The target is a putative transposase, a YhgA-like domain-containing protein from Gammaproteobacteria.

Target sequence: MINQSAMPTLLDPTNDYVFKRLFVEAPDLLVVLINDLRPDPPKADRLGHPPGPLRAWITFFKHWQEELTMATVAHEPVKQAMSRIRELSADEEARRLAFVRERALHDEVSFVNEAKREGVEQGLEQGLRNGREEVARNLMTMKLLTDEQIAAASGLAQDEVKALRDANKPQA

Starting minibinder: SKEQRKRDKKEAMRLAKKLIKNMVKLVEAIKAGDFKAFQIRLGELLKSAKELERLAKEVNRRQ

Predicted complex (target, then binder):
Amino acid sequence: MINQSAMPTLLDPTNDYVFKRLFVEAPDLLVVLINDLRPDPPKADRLGHPPGPLRAWITFFKHWQEELTMATVAHEPVKQAMSRIRELSADEEARRLAFVRERALHDEVSFVNEAKREGVEQGLEQGLRNGREEVARNLMTMKLLTDEQIAAASGLAQDEVKALRDANKPQA
Amino acid sequence: SKEQRKRDKKEAMRLAKKLIKNMVKLVEAIKAGDFKAFQIRLGELLKSAKELERLAKEVNRRQ
């Protein structure tokens, strides 16, 4: 006898088919995801501030099935991903395809072809650059490293690190 | 202390490079369609981001 409250729930967002439907077919959201998978700004955990984007995505990828937990997440891109995964999970054909894809190793070729679309590649590269910049900013707040050391650690040029530091100054 | 600051510098460099490497590997996994690598790198990315965040908080607390 199947418990109704234990009916199959949300699909796994790291399943090949599910991830494709959530992010590869929504490139703007994919770029946001990559851009958010970096340290939160240093002030994100102050009293009265919600958890930053990184913690929101951690919650999504680790706890997507915990509806009460997910209801507390305020980060709009994660809410969009949750809305999309709920829609997908209610679709019987999508559930069937996700199950088949999870068992079929050769479907990796199909995923590669879609990821090579020009807009997706440009978005991934921009997201990676933005990620490097946020790591550099995080290192700057620690007041430990020179611009040369920050550049070496983040993979940015020293000119770029200097520009980021100047942009963080509170002056007009 | 001087010794603690030296250790913090070394660890910050290590964690930042690790985090950047995981970001790059995640992008590479997506482009290559290597879903196993994507899952592994996503987990490592989340872990390394949290490690750097914790170090930053500890360093700032010492200052």
């Amino acid at each position: 006898m199947i418990n109704q409250s234990a009916m199959p729930t949300l699909l796994d967002p790291t399943n090949d088919y599910v991830f494709k439907r959530l992010f590869v077919e929504a490139p703007d959201l994919l770029v946001v995801l990559i851009n958010d998978l970096r340290p939160d700004p240093p002030k994100a955990d102050r009293l009265g501030h919600p958890p930053g984007p990184l913690r929101a995505w951690i919650t999504f990828f680790k706890h997507w099935q915990e509806e009460l937990t997910m209801a507390t997440v305020a980060h709009e891109p994660v809410k969009q991903a949750m809305s999309r995964i709920r829609e997908l999970s209610a679709d019987e054909e999508a559930r069937r395809l996700a199950f088949v894809r999870e068992r079929a190793l050769h479907d990796e070729v199909s995923f590669v072809n879609e990821a090579k679309r020009e807009g997706v590649e440009q978005g991934l590269e921009q997201g990676l650059r933005n990620g490097r910049e946020e790591v550099a900013r995080n290192l700057m707040t620690m007041k430990l490293l020179t611009d040369e050391q920050i550049a070496a650690a983040s993979g940015l040029a020293q000119d770029e690190v200097k520009a980021l530091r100047d942009a963080n100054k509170p002056q007009a | 202390s001087k010794e603690q600051r030296k250790r913090d510098k070394k660890e910050a460099m290590r964690l930042a490079k690790k985090l950047i490497k995981n970001m790059v590997k995640l992008v590479e996994a997506i482009k290559a369609g290597d879903f196993k690598a994507f899952q592994i790198r996503l987990g490592e990315l989340l872990k390394s981001a949290k490690e750097l965040e914790r170090l930053a908080k500890e360093v700032n607390r010492r200052q």

Every complex described here is a computer model, and every binding outcome is a prediction rather than a measurement.

## Design 1: positions 20, 42 and 53

The binder changes I to E at position 20, L to R at 42 and E to Y at 53. Originally, I20 rests against target R132, V135 and S154, L42 meets target F61, and E53 forms a salt bridge with target R55.

The prediction marks this set as strongly affinity-reducing, and no reliable complex emerges. Placing charges at two hydrophobic contacts is the likely cause. The starting sequence remains the working design.

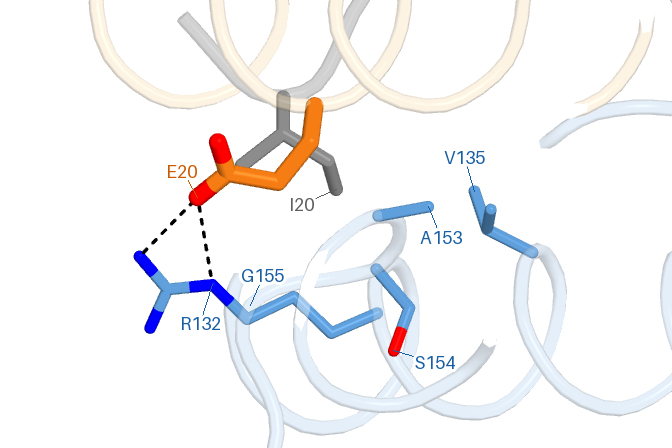
I to E at position 20 near target R132, V135 and S154, with the old side chain gray, the new one orange and target residues blue. The close-ups each come from a single predicted structure, whose polar contacts are dashed; only those that persist from model to model count as bonds in the text.

## Design 2: positions 5, 33 and 38

Next come R to Q at position 5, G to S at 33 and F to L at 38. R5 hydrogen-bonds to the backbone of target K143, G33 grazes target F111, and F38 contacts target T14 and F19.

Predicted affinity roughly equals that of the working design, which stays. Q5 loses the hydrogen bond and L38 keeps only target F19, while S33 settles against target F111. Small gains and losses may cancel.

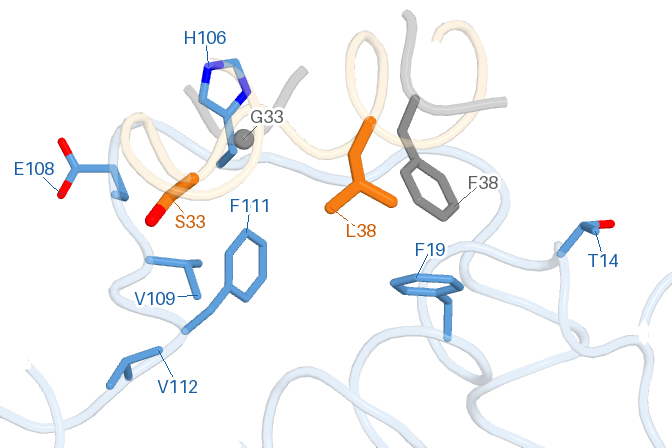
G to S at position 33 and F to L at 38, near target T14, F19 and F111.

## Design 3: positions 31, 35 and 37

The substitutions are K to R at position 31, F to M at 35 and A to L at 37. K31 touches target L124, F35 touches target D16 and F19, and A37 has no lasting contact.

Computed affinity goes up, and all three carry into the new working design. R31 adds salt bridges to target E121 and E125, and flexible M35 adds target T14. Either could explain the gain, though neither is tested alone. Binder L37 stays off the interface.

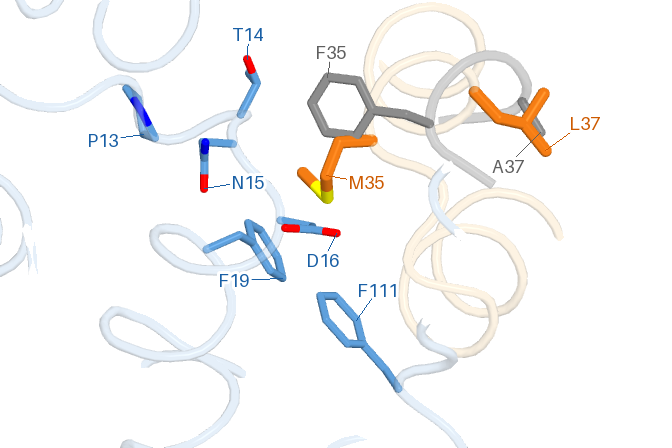
F to M at position 35 and A to L at 37, with target T14, D16 and F19 and the old binder overlaid on the new pose.

## Design 4: positions 8, 31 and 35

This design takes D to N at position 8, R to K at 31 and M to L at 35. D8 touches target L144, R31 pairs with the two target glutamates, and M35 spans target T14, D16 and F19.

Modelled binding is diminished. K31 lacks the salt bridges, L35 trades target T14 for F111, and N8 only skims target L144. Lysine may bridge the glutamates less readily than arginine's broad charged tip.

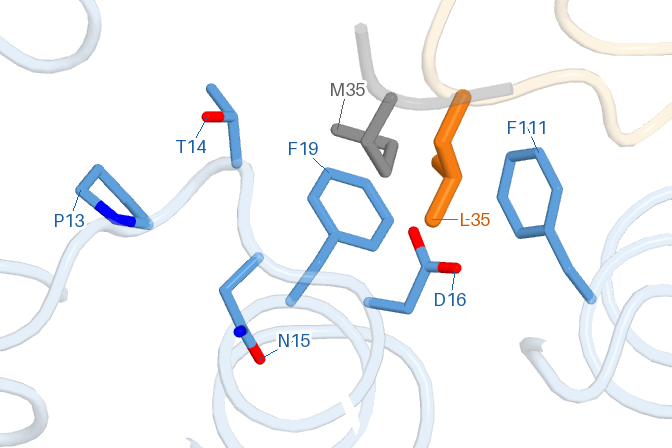
M to L at position 35, near target T14, D16, F19 and F111.

## Design 5: positions 30, 31 and 39

Here we have I to F at position 30, R to K at 31 and Q to A at 39. I30 brushes target L124, R31 holds its salt bridges, and Q39 touches target T14.

The combination is predicted to be affinity-reducing. F30 reaches target F19, L30, F111 and L124, and A39 retains target T14, but the salt bridges at 31 vanish again. The extra hydrophobic contact apparently fails to compensate.

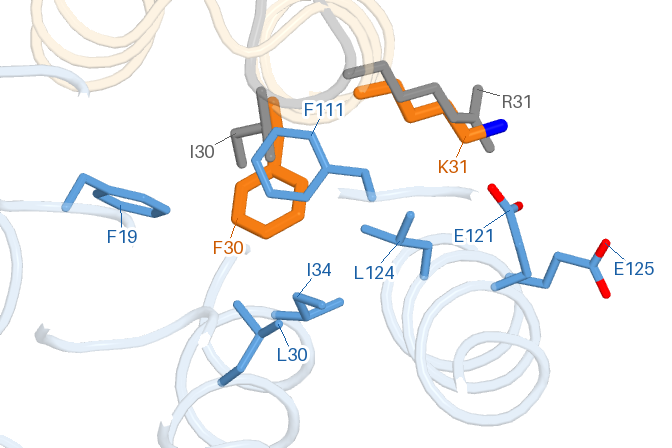
I to F at position 30 and R to K at 31, near target F19, F111, E121 and E125.

## Design 6: positions 5, 9 and 34

The changes are R to Q at position 5, K to Y at 9 and D to G at 34. R5 and K9 lie against target L144, with K9 also on target L145. D34, in the binder's loop, has no regular partner.

Expected affinity trails the working design by far, with no dependable pose. Since Q5 is tolerated in design 2, the bulky tyrosine or a loosened loop is more suspect.

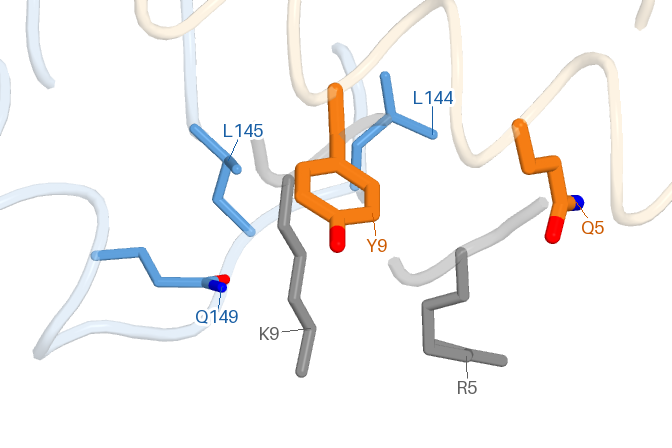
K to Y at position 9 and R to Q at 5, near target L144, L145 and Q149.

## Design 7: positions 12, 30 and 35

This one combines A to L at position 12, I to Y at 30 and M to K at 35. A12 sits against target M142, I30 grazes target L124, and M35 covers target T14, D16 and F19.

Predicted affinity goes down sharply, and the binder's placement becomes uncertain. Crowding at 12, or a charge beside target F19, could be responsible.

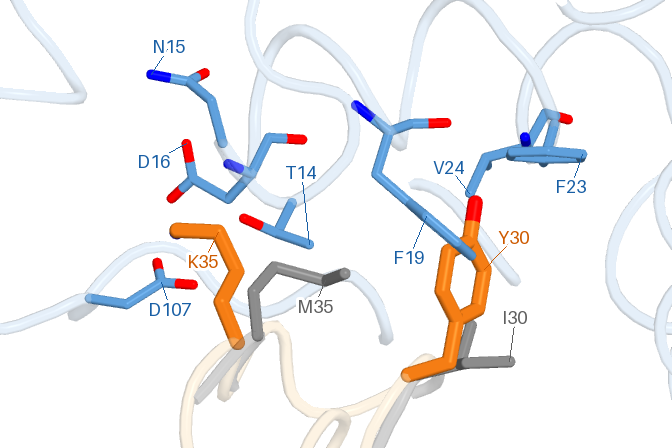
M to K at position 35 and I to Y at 30, overlaid on the earlier pose near target T14, D16 and F19.

## Design 8: positions 17, 55 and 56

Three aromatics arrive: K to W at position 17, L to W at 55 and A to F at 56. K17 touches target A153, while binder L55 and A56 both meet target M142.

Computed binding is greatly diminished, with no convincing complex. The space around target M142 may be too tight for large rings.

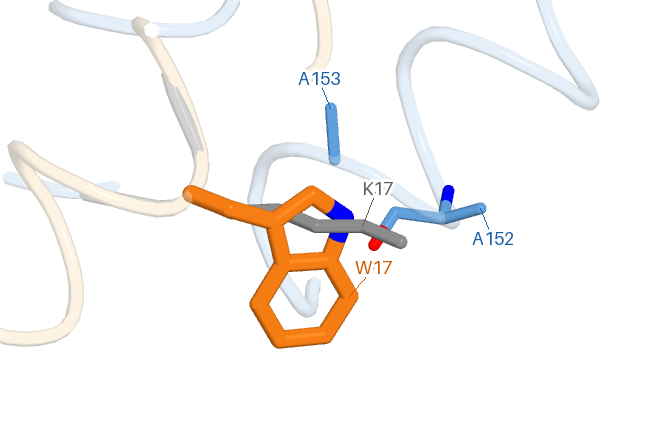
K to W at position 17, overlaid on the earlier pose near target A152 and A153.

## Design 9: positions 23, 30 and 45

The substitutions are M to R at position 23, I to R at 30 and L to K at 45. M23 contacts target R38 and G131, I30 skims target L124, and L45 meets target L37.

These come out as strongly affinity-reducing in the prediction, and no pose is trustworthy. Burying three positive charges in place of hydrophobic side chains is probably too costly.

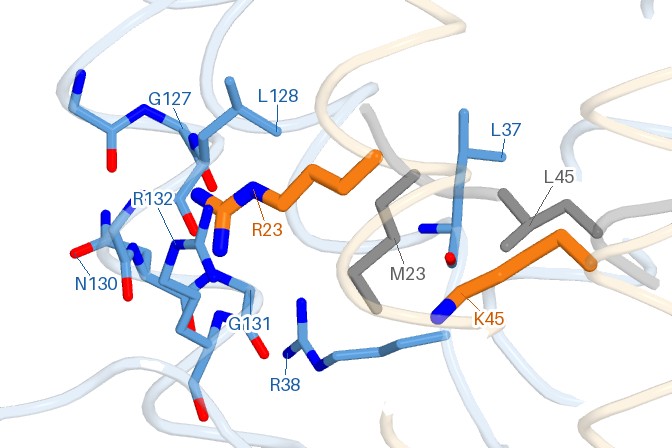
M to R at position 23 and L to K at 45, overlaid on the earlier pose near target L37, R38 and G131.

## Design 10: positions 16, 20 and 31

Now it is A to G at position 16, I to M at 20 and R to P at 31. A16 touches target L139, I20 touches target R132 and V135, and R31 bridges target E121 and E125.

Modelled affinity about matches the working design, which is kept. M20 adds target S154, G16 loses target L139, and P31 gives up the salt bridges. The contacts don't explain why so little changes, but those bridges appear dispensable here.

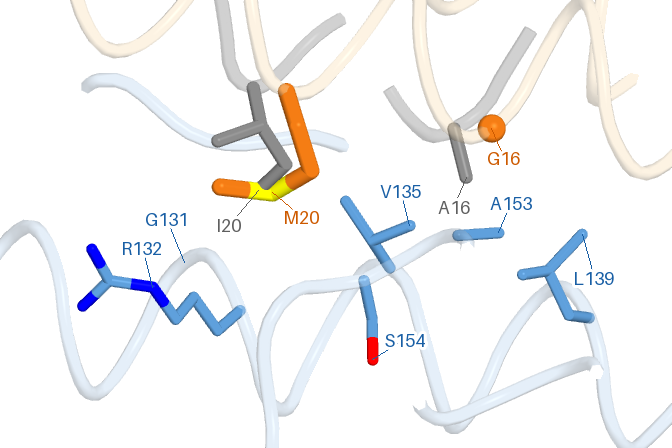
I to M at position 20 and A to G at 16, near target V135, L139 and S154.

## Design 11: positions 24, 38 and 63

This design has V to Y at position 24, F to L at 38 and Q to I at 63. V24 brushes target L128 and R132, F38 contacts target F19 and F61, and Q63 hydrogen-bonds to the backbone of target M142.

Expected affinity goes down. Y24 gains a hydrogen bond to target R132, but L38 misses target F61 and I63 loses the backbone bond. Because L38 is tolerated in design 2, it may not be the main cause.

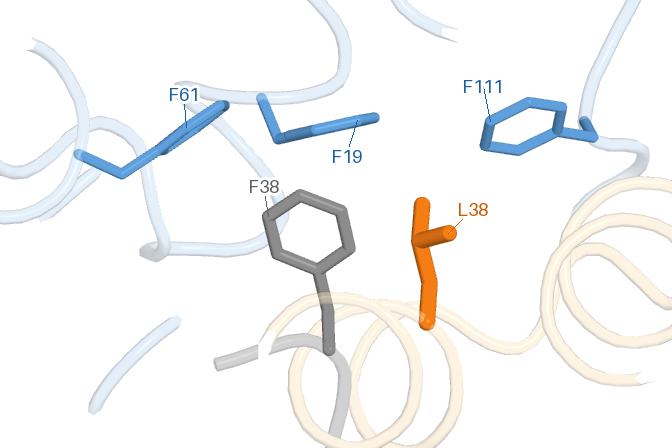
F to L at position 38, near target F19, F61 and F111.

## Design 12: positions 23, 24 and 31

The changes are M to Q at position 23, V to D at 24 and R to W at 31. M23 lies on target R38 and G131, V24 grazes target L128 and R132, and R31 pairs with the target glutamates.

Predicted binding is diminished. Yet Q23 hydrogen-bonds to the backbone of target L37 and G127, D24 forms a salt bridge with target R132, and W31 spreads over target V112, V120, E121 and L124. The new polar bonds may not repay the cost of shedding water.

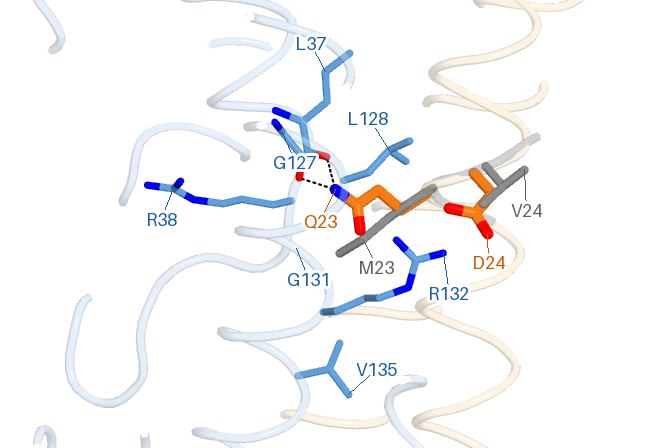
M to Q at position 23 and V to D at 24, near target L37, G127 and R132.

## Design 13: positions 9, 35 and 39

Next are K to L at position 9, M to H at 35 and Q to H at 39. K9 contacts target L144 and L145, M35 contacts target T14, D16 and F19, and Q39 shares target T14.

The computed effect is strongly affinity-reducing. L9 makes only glancing contact, while H35 hydrogen-bonds to target D16 and H39 adds target F61 and K62. Polar rings may suit this aromatic patch poorly, though the contacts don't explain so large a drop.

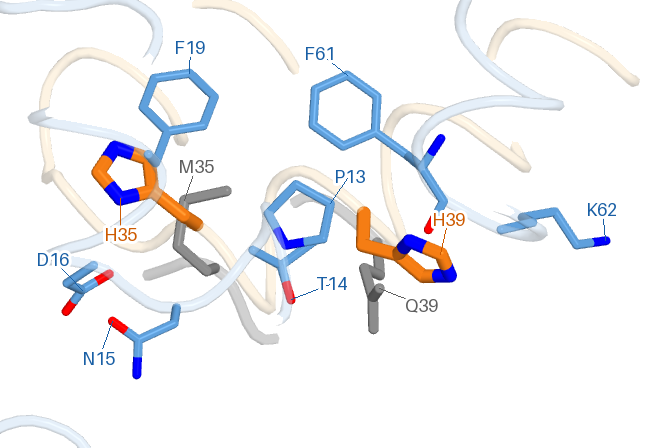
M to H at position 35 and Q to H at 39, near target T14, D16, F19 and F61.

## Design 14: positions 19, 31 and 53

Here the binder takes L to Q at position 19, R to K at 31 and E to D at 53. L19 touches target P39 and V135, R31 holds its salt bridges, and E53 sits near the like-charged target D45.

Predicted affinity trails that of the working design. Q19 loses target P39, K31 again forms no salt bridge, and D53 just brushes target P42 and N138. Weaker hydrophobic and charge contacts may both contribute.

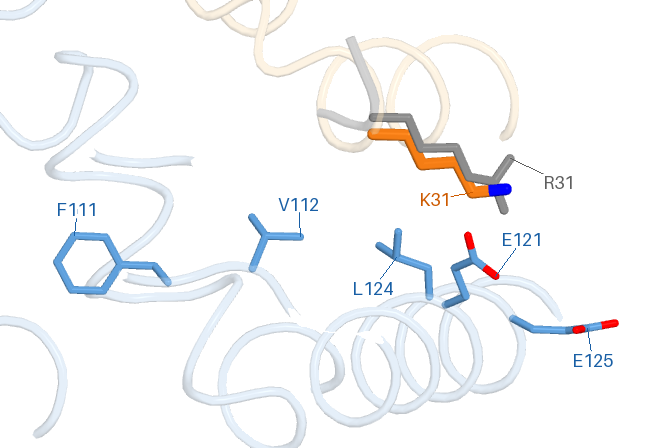
R to K at position 31, near target E121, L124 and E125.

## Design 15: positions 12, 53 and 63

This set is A to R at position 12, E to P at 53 and Q to E at 63. A12 and Q63 both engage target M142, and E53 lies near target D45.

Modelled affinity falls steeply, leaving no credible pose. Arginine may overfill position 12, as leucine may in design 7, and proline could disrupt the binder's second helix.

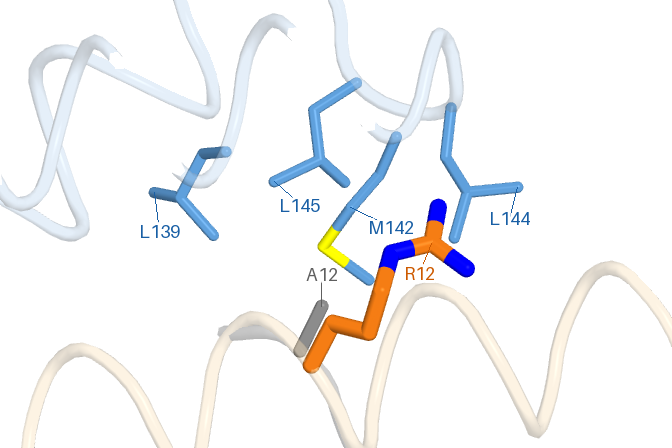
A to R at position 12, overlaid on the earlier pose near target L139, M142, L144 and L145.

## Design 16: positions 20, 39 and 57

The substitutions are I to V at position 20, Q to M at 39 and K to F at 57. I20 contacts target R132 and V135, Q39 contacts target T14, and K57 has no stable partner in the working design.

Predicted binding is enhanced, and all three are kept. V20 adds target S154, M39 adds target F61, and F57 makes no lasting contact. Binder E53 also gains a hydrogen bond to the backbone of target D40. A better hydrophobic fit is plausible, but no single substitution can take the credit.

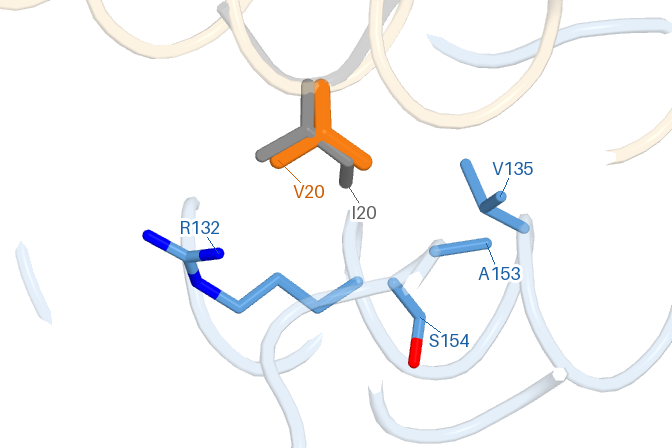
I to V at position 20, near target R132, V135 and S154.

## What this target wants

Design 16 is the best overall and is predicted to bind far better than the start. It joins its own three substitutions to those of design 3.

Final sequence: SKEQRKRDKKEAMRLAKKLVKNMVKLVEAIRAGDMKLFMIRLGELLKSAKELERLAFEVNRRQ

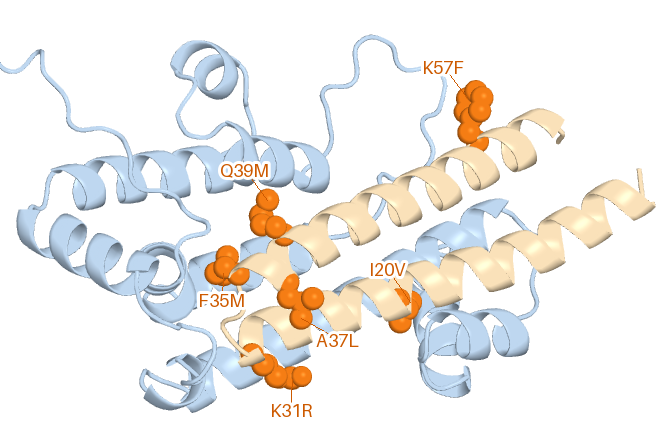
The whole final complex, with the target pale blue, the binder pale orange and side chains that differ from the start as orange spheres.

The predictions favor a largely hydrophobic face across both binder helices. On the first, L19, V20, M23 and V27 follow the target helix from L124 to V135. On the second, M35, F38, M39 and L42 cover target T14, F19 and F61, while L45 meets target L37. Position 20 accepts valine, isoleucine or methionine, and both improved designs introduce a methionine, at 35 or 39.

Around target M142, the models favor small alanines at binder positions 12 and 56, with R5 and Q63 hydrogen-bonding to the nearby target backbone. At binder position 31, beside target E121, arginine looks preferable to lysine, though not essential.

The predictions argue against charged or polar replacements on the hydrophobic face and against bulk beside target M142, and extra contacts alone do not ensure better predicted binding. Because the substitutions always come in groups, each of these preferences remains an inference.